# Shaping a Minibinder Against an Emcibacter Acetyltransferase

The target was the ribosomal-protein-alanine N-acetyltransferase of Emcibacter, and the starting design was a helical minibinder of 90 residues. All structures and outcomes here came from computer modelling and remain unconfirmed by experiment.

Target: MTGKDLSFHVCGVETASLLAELHGLGFEHTPERAWSIEEFNTLLAMPGVFGLVAMLGDDPAGFLLVRQVVDEAEILTITVRPDYRRQGLAGRLLGQLKAMLRDGGKTEKLFLEVREDNKAARALYTRQGFEKIGLRENYYSGQNGGALDAILMACTLS

Starting design: MSYLERAKEIARKYREKVERAKSDDEKIKLLEEFIRESDEVLEEIKDRIKEHDPYTVFIGFMLEIFGKSERGKEKIKREYRRKRERYLRR

Predicted complex (target, then binder):
Amino acid sequence: MTGKDLSFHVCGVETASLLAELHGLGFEHTPERAWSIEEFNTLLAMPGVFGLVAMLGDDPAGFLLVRQVVDEAEILTITVRPDYRRQGLAGRLLGQLKAMLRDGGKTEKLFLEVREDNKAARALYTRQGFEKIGLRENYYSGQNGGALDAILMACTLS
Amino acid sequence: MSYLERAKEIARKYREKVERAKSDDEKIKLLEEFIRESDEVLEEIKDRIKEHDPYTVFIGFMLEIFGKSERGKEKIKREYRRKRERYLRR
């Protein structure tokens, strides 16, 4: 930790510009497309969608976007700014989200999808209680023009 | 941005239809029509590499337009699970 206080803030459509900026920074130099402000505006305006931002002091360091549908939830995207990586912030974001969903008492399962080649993220999700439940073939762009599978993972909250 | 624009257009159409609907049964039939239209879009793009899951947009619009009733919510829940399983291999 940098010595700055870590805090978490629930956010909605009012933060679409910030989330798009963070998403752009997080996916810079990756084969994945950064989402536009319009995409964040559309998603954040929908029922059950909210963001969770990790702040180090006054500095937004990362976020996740989540959608709740009745008794299930799905992480739509999660990223940490490059300059704040390797400090466990993604794990802290996941832990905070799980605590919030458990406290809400309505969500039974939490889902996410992850690139097959993202071994660090898959290891993190496994430590956070997620299990692989399937895959989608040729879902993501690969570096050499090929395609990569998406691994679907789930975590039981109740 | 073509699938997002298509989804918004479909949503606009069904907001109007639901506004004129006179019963829950009629709204459920409209939801079934919405689902079929979303399936057509998803089928058209099924082989494209994706960085953003397009079904999440359709589920969001379903919740907005049809999610006020318990029957609508329950059908959307089943559809959410069905769309998650679409093209999924174990």

The binder's helices 1 and 3 lay against the target's Glu39, Thr42, Met46 and Pro47, with helix 3 also reaching Trp35 and Arg67. Helix 4 crossed the target's strands, pairing its own Lys77, Arg81 and Arg84 with the acidic Asp71 and Glu72. The binder's tail followed the target from Ile133 to Glu137.

Each round made substitutions in the template, the best design so far, and was judged against it.

## The helical face and the tail

Round 1 combined K8I in helix 1, E64P in helix 3 and L88G in the tail, and was predicted to be very harmful. No reliable pose emerged. In the template, Lys8 had grazed the target's Thr42, Glu64 had rested on its Pro47, and Leu88 had covered its Gly134, Leu135, Arg136 and Leu152. Proline can break a helix and glycine offers no side chain for packing, but neither could be blamed alone.

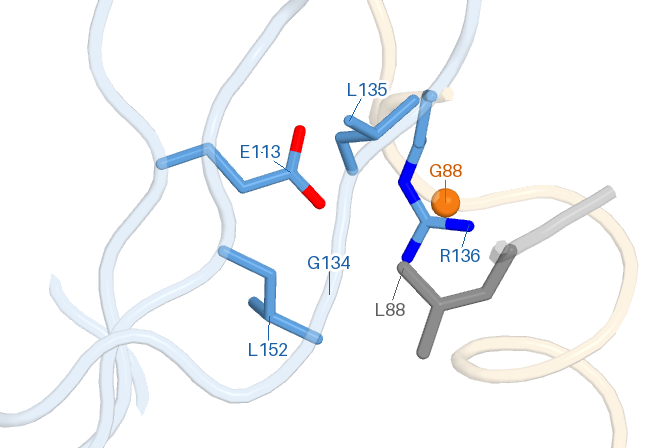
L88G laid onto the template's pose near the target's Leu135, Arg136 and Leu152, with the old side chain gray, the new one orange and target residues blue. Here and below, any dashes link polar atoms that lie close in one sampled model; only those that persist from model to model count as bonds in the text.

Round 2 made Y80S in helix 4, a change predicted to be very helpful. Tyr80 had hydrogen-bonded to the target's Arg67 and Glu74 and packed against Arg67 and Val69, whereas serine only brushed the last two. Elsewhere, the binder's Leu4 reached the target's Glu38, and the backbone of His52 bonded to the target's Tyr139. Removing the bulky ring may have let the binder settle more comfortably. Y80S entered the template.

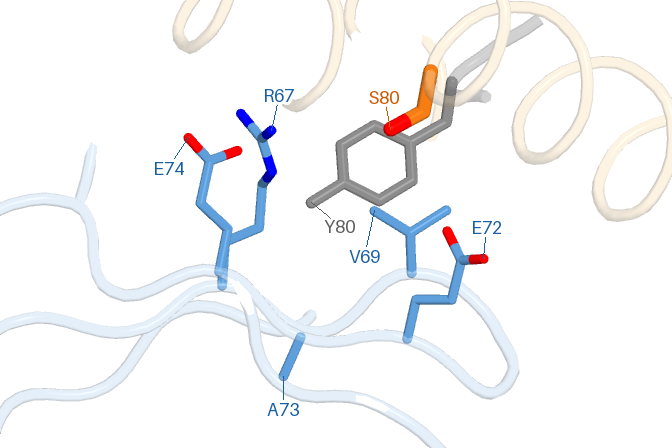
Y80S beside the target's Arg67, Val69 and Glu74.

In round 3, K73A in helix 4 was predicted to do great harm. Both lysine and alanine barely reached the target's Val70. The binder's Leu63 gained packing on the target's Pro47 and the His52 bond to Tyr139 disappeared, but these contacts did not explain so large an effect.

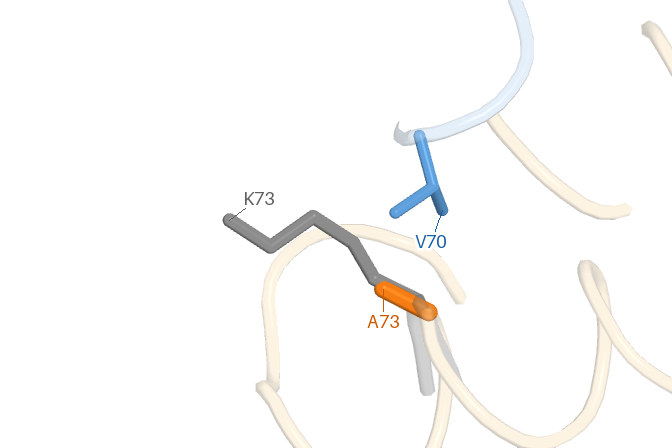
K73A near the target's Val70.

Round 4 brought together G60R and F61T in helix 3 with R90F in the tail, and the prediction was again very harmful. The complex could no longer be placed with confidence. Gly60 had sat at the edge of the target's Met46 and Pro47, Phe61 had packed on its Thr42 and Met46, and Arg90 had held no stable contact. Crowding at position 60 or lost hydrophobic cover at 61 were plausible causes.

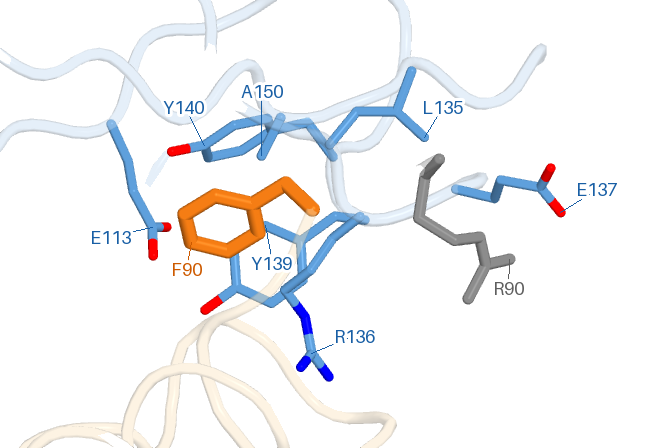
R90F laid onto the template's pose near the target's Arg136, Glu137 and Tyr139.

Round 5 joined K73R in helix 4 to Y87A and L88G in the tail, a set predicted to be strongly harmful. Arg73 stayed as marginal as lysine. Ala87 gained a backbone hydrogen bond to the target's Leu135 and packed on its Arg136, both of which tyrosine had only skimmed. However, Gly88 gave up leucine's packing on the target's Leu152, and the binder's Arg84 lost it too. The extra backbone bond perhaps could not repay a looser tail.

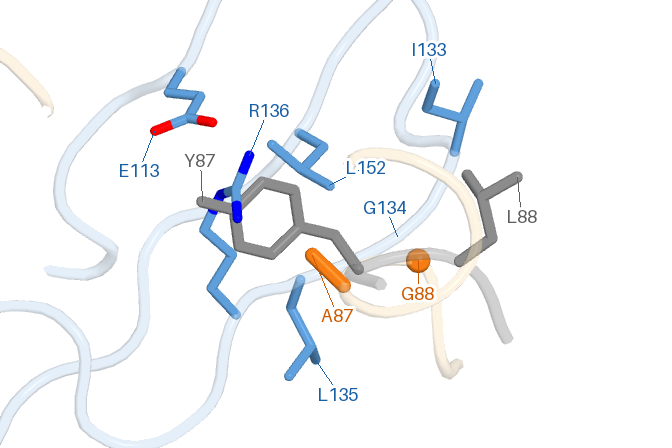
Y87A and L88G along the target's Leu135, Arg136 and Leu152.

## Helix 3 and the flanking strands

For round 6, the substitution D53A near the start of helix 3 was predicted to be helpful. Aspartate had formed a salt bridge with the target's Arg33 and a hydrogen bond with its Trp35. Alanine packed on the target's Leu43 instead, while the binder's Thr56 gained contact with Met46 and its Ile59 moved from Arg67 to Val69. A small nonpolar residue apparently suited this hydrophobic neighbourhood, even at the price of polar bonds. D53A was kept.

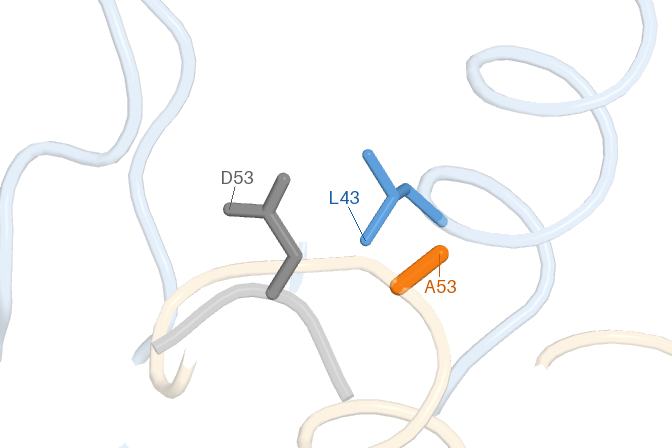
D53A beside the target's Leu43, with the old binder laid onto the new pose.

Round 7 tested E64Q in helix 3 with R89Y and R90N in the tail, together predicted to be very harmful. Gln64 packed more fully on the target's Pro47, and position 90 remained peripheral. Tyr89, though, met the target's Leu152 and lacked the backbone pairing that Arg89 had made with Leu135. The binder's Arg84 and Arg86 also lost their backbone bonds to the target's Arg136, suggesting that the tail had slipped out of register.

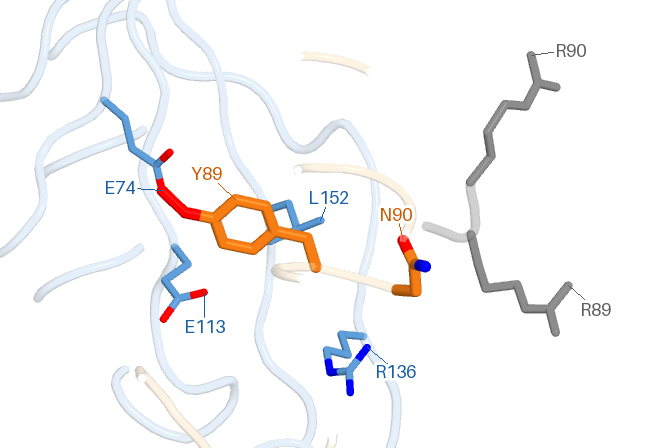
R89Y and R90N near the target's Arg136 and Leu152, with the old binder laid onto the new pose.

Round 8 introduced E51D in the loop before helix 3, plus T56S and V57I within that helix, and the combination was predicted to help. The pose shifted. Where Glu51 had made no lasting contact, Asp51 formed a salt bridge with the target's Arg33, a hydrogen bond with Trp35 and a backbone bond with Tyr139. Ser56 traded threonine's packing on the target's Leu43 and Met46 for Leu76, and bonded to Arg67 through its backbone. Ile57 extended valine's contact with Met46 to Glu39, Thr42 and Leu43, and the binder's Tyr3 bonded to Glu39. All three substitutions were carried forward, their separate contributions unknown.

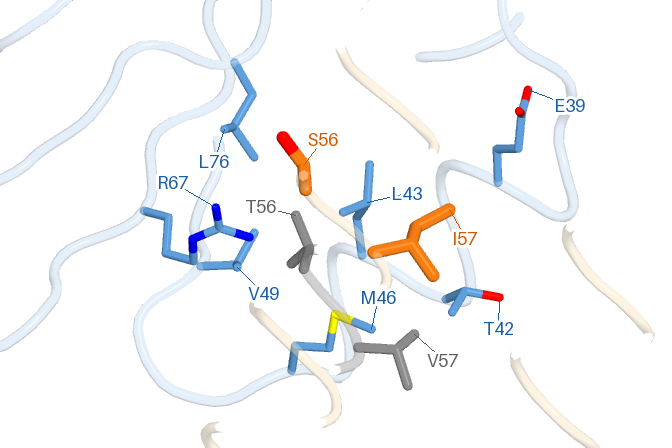
T56S and V57I among the target's Thr42, Leu43, Met46, Arg67 and Leu76.

In round 9, L4Y in helix 1, S56E in helix 3 and L88Y in the tail were predicted to be highly harmful. Both tyrosines added hydrogen bonds that the leucines could not make, Tyr4 to the target's Glu38 backbone and Thr42, and Tyr88 to its Glu113. Glu56 formed a salt bridge with the target's Arg67 but approached the like charge of Glu74. The binder's Ile57 and Glu64 also lost their packing on Met46 and Pro47. Repulsion and added bulk may have outweighed the new bonds.

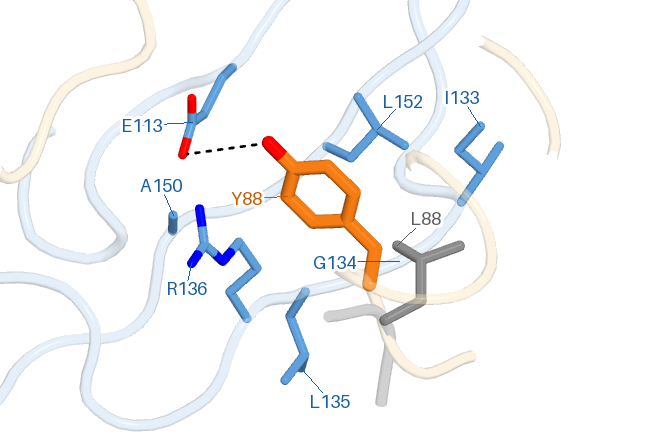
L88Y among the target's Glu113, Leu135, Arg136 and Leu152.

Round 10 made K50R in the loop before helix 3, which was predicted to be harmful. Either residue bonded to the target's Tyr139 through its backbone. The pose shifted, however, adding helix 3 contacts while drawing the binder's Tyr3 and Leu4 off the target's Glu39. Keeping the charge did not preserve the fit.

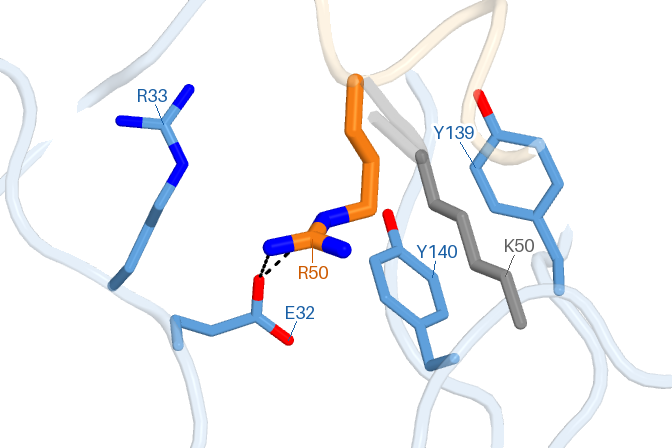
K50R near the target's Tyr139 and Tyr140, with the old binder laid onto the new pose.

Harm was also predicted for L63E, the helix 3 substitution of round 11. Glutamate still packed on the target's Val69, but a charge probably suited that nonpolar surface less well than leucine had. Farther away, the binder's Arg84 left the target's Leu152 and neared the like charge of Arg136.

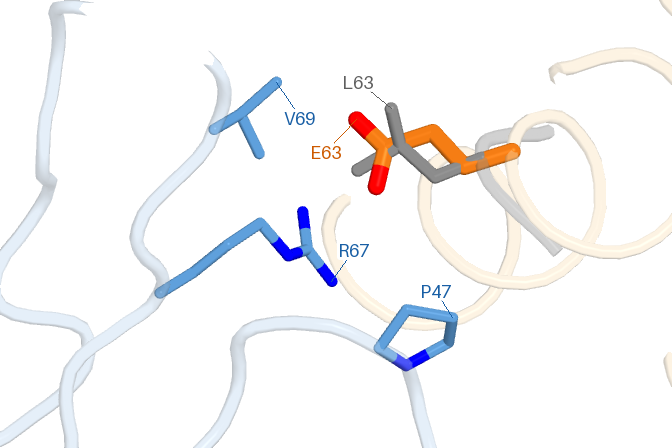
L63E beside the target's Pro47, Arg67 and Val69.

## The loop facing Trp35

Round 12 changed the loop with D51I, and this was predicted to be severely harmful. Aspartate had engaged the target's Arg33, Trp35 and Tyr139, while isoleucine held none of them. With no charge or hydrogen-bond acceptor, its side chain could replace neither the salt bridge nor the bond to tryptophan.

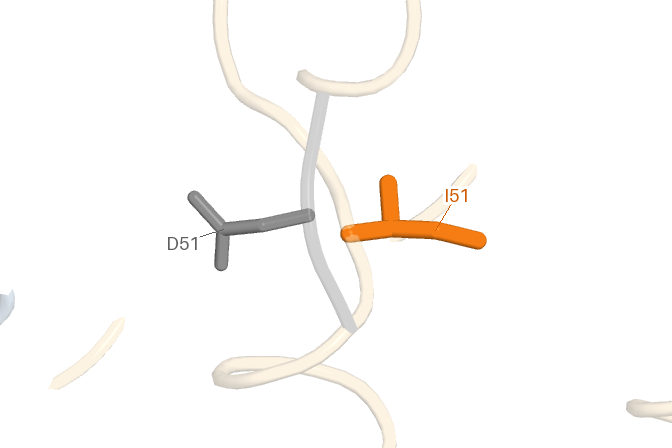
D51I, with the old binder laid onto the new pose and no target residue close enough to draw.

Round 13 altered the loop and the start of helix 3 with D51E, H52L and A53I, a trio predicted to be very harmful. In a shifted pose, the longer Glu51 left the target's Arg33 and Trp35 for Arg136 and Tyr139. Leu52 kept histidine's packing on Trp35 and Leu76 but lost its bond to the Leu76 backbone. Ile53 moved from Trp35 to Glu39 and Leu43, and the binder's Tyr3 let go of Glu39. These larger or less polar residues seemed to seat the binder differently.

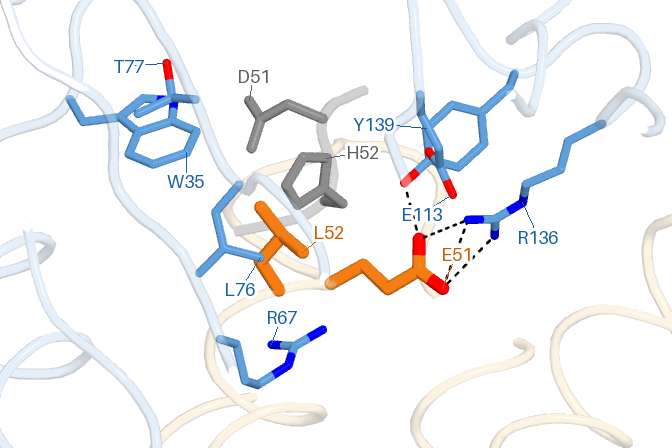
H52L and D51E near the target's Trp35, Leu76, Arg136 and Tyr139.

In round 14, H52P at the start of helix 3 was predicted to be helpful. Proline only grazed the target's Trp35 and Leu76, giving up histidine's packing and hydrogen bond. In exchange, the binder's Lys50 gained a bond to the backbone of the target's Tyr139 and packed on Tyr140, and its Tyr55 bonded to Glu74. Proline is well tolerated in a helix's first turn and may have steadied the adjoining loop. H52P joined the template.

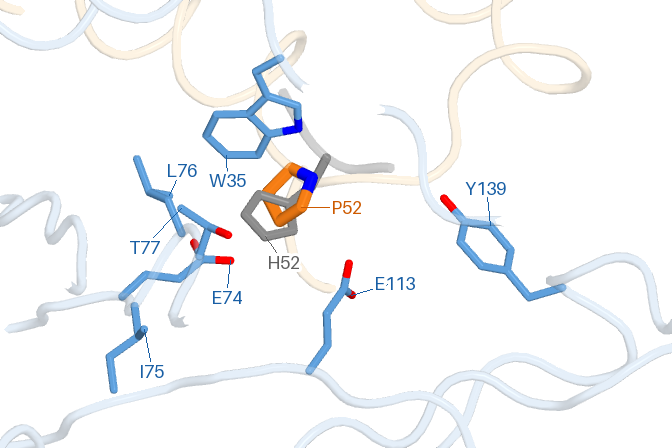
H52P near the target's Trp35, Glu74 and Leu76.

## Helix 1 and Glu39

Round 15 placed Y3K in helix 1, where it was predicted to be very harmful. Tyrosine had both packed against and hydrogen-bonded to the target's Glu39. Lysine made no persistent contact despite its complementary charge, and the binder's Lys50 lost its bonds to the target's Tyr139.

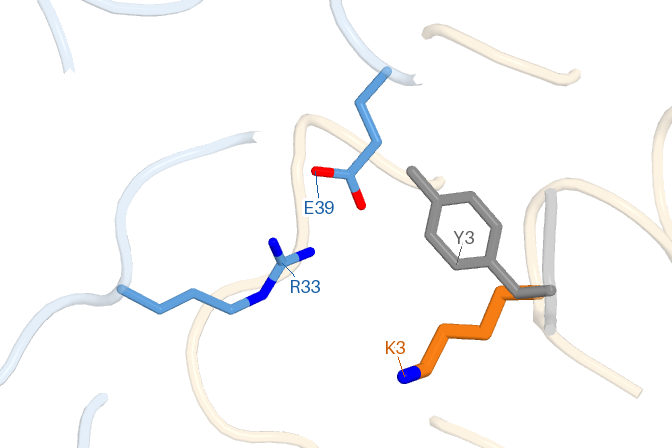
Y3K near the target's Arg33 and Glu39.

Round 16 tried Y3H at the same site and was predicted to be harmful, though less so. Histidine kept the hydrogen bond to the target's Glu39 but not the packing, and one Lys50 bond to Tyr139 was lost. The order of tyrosine, histidine and lysine suggested that both the bond and the broad ring mattered.

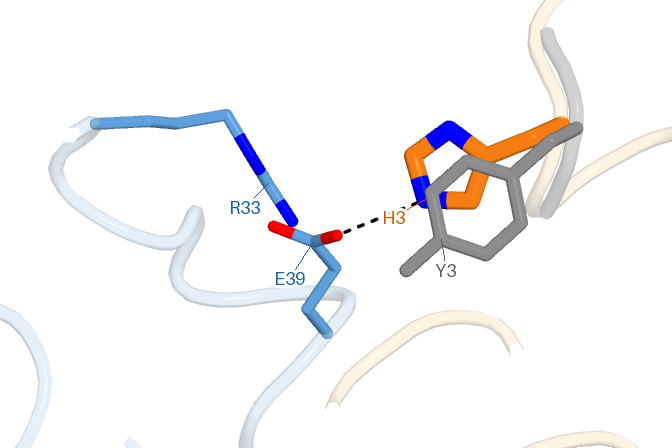
Y3H near the target's Arg33 and Glu39.

## What the target asks of a binder

The best design came from round 14 and carried E51D, H52P, D53A, T56S, V57I and Y80S. Its interface was modelled with confidence, and it was predicted to be far better than the start.

Final design: MSYLERAKEIARKYREKVERAKSDDEKIKLLEEFIRESDEVLEEIKDRIKDPAPYSIFIGFMLEIFGKSERGKEKIKRESRRKRERYLRR

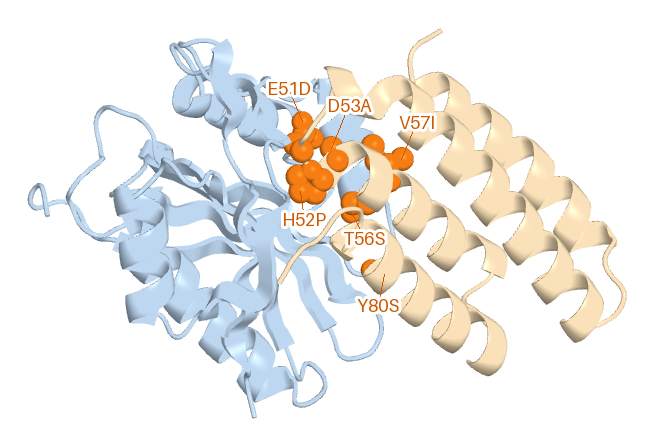
The final complex, with the target pale blue, the binder pale orange and side chains that differ from the start as orange spheres.

The predictions favored a binder with tyrosine at position 3 against the target's Glu39, and a short acid at 51 between its Arg33 and Trp35, supported by Lys50 and Pro52. Small residues suited binder positions 53 and 80, and Ser56 was part of a helpful combination. Nonpolar Ile57, Phe61 and Leu63 covered the target's patch of Leu43, Met46, Pro47 and Val69. The binder's Lys77, Arg81 and Arg84, never varied, matched the acidic Asp71, Glu72 and Glu74, while its tail paired with Leu135 and set Leu88 on Leu152.

The predictions disfavored a hydrophobe at binder position 51, an acid at 63, arginine at 50, lysine or histidine at 3, and alanine at 73. Every combination that altered the tail also fared poorly, although no tail substitution was tested alone. Overall, the favored designs seated several patches together, even when that meant giving up an individual hydrogen bond or salt bridge.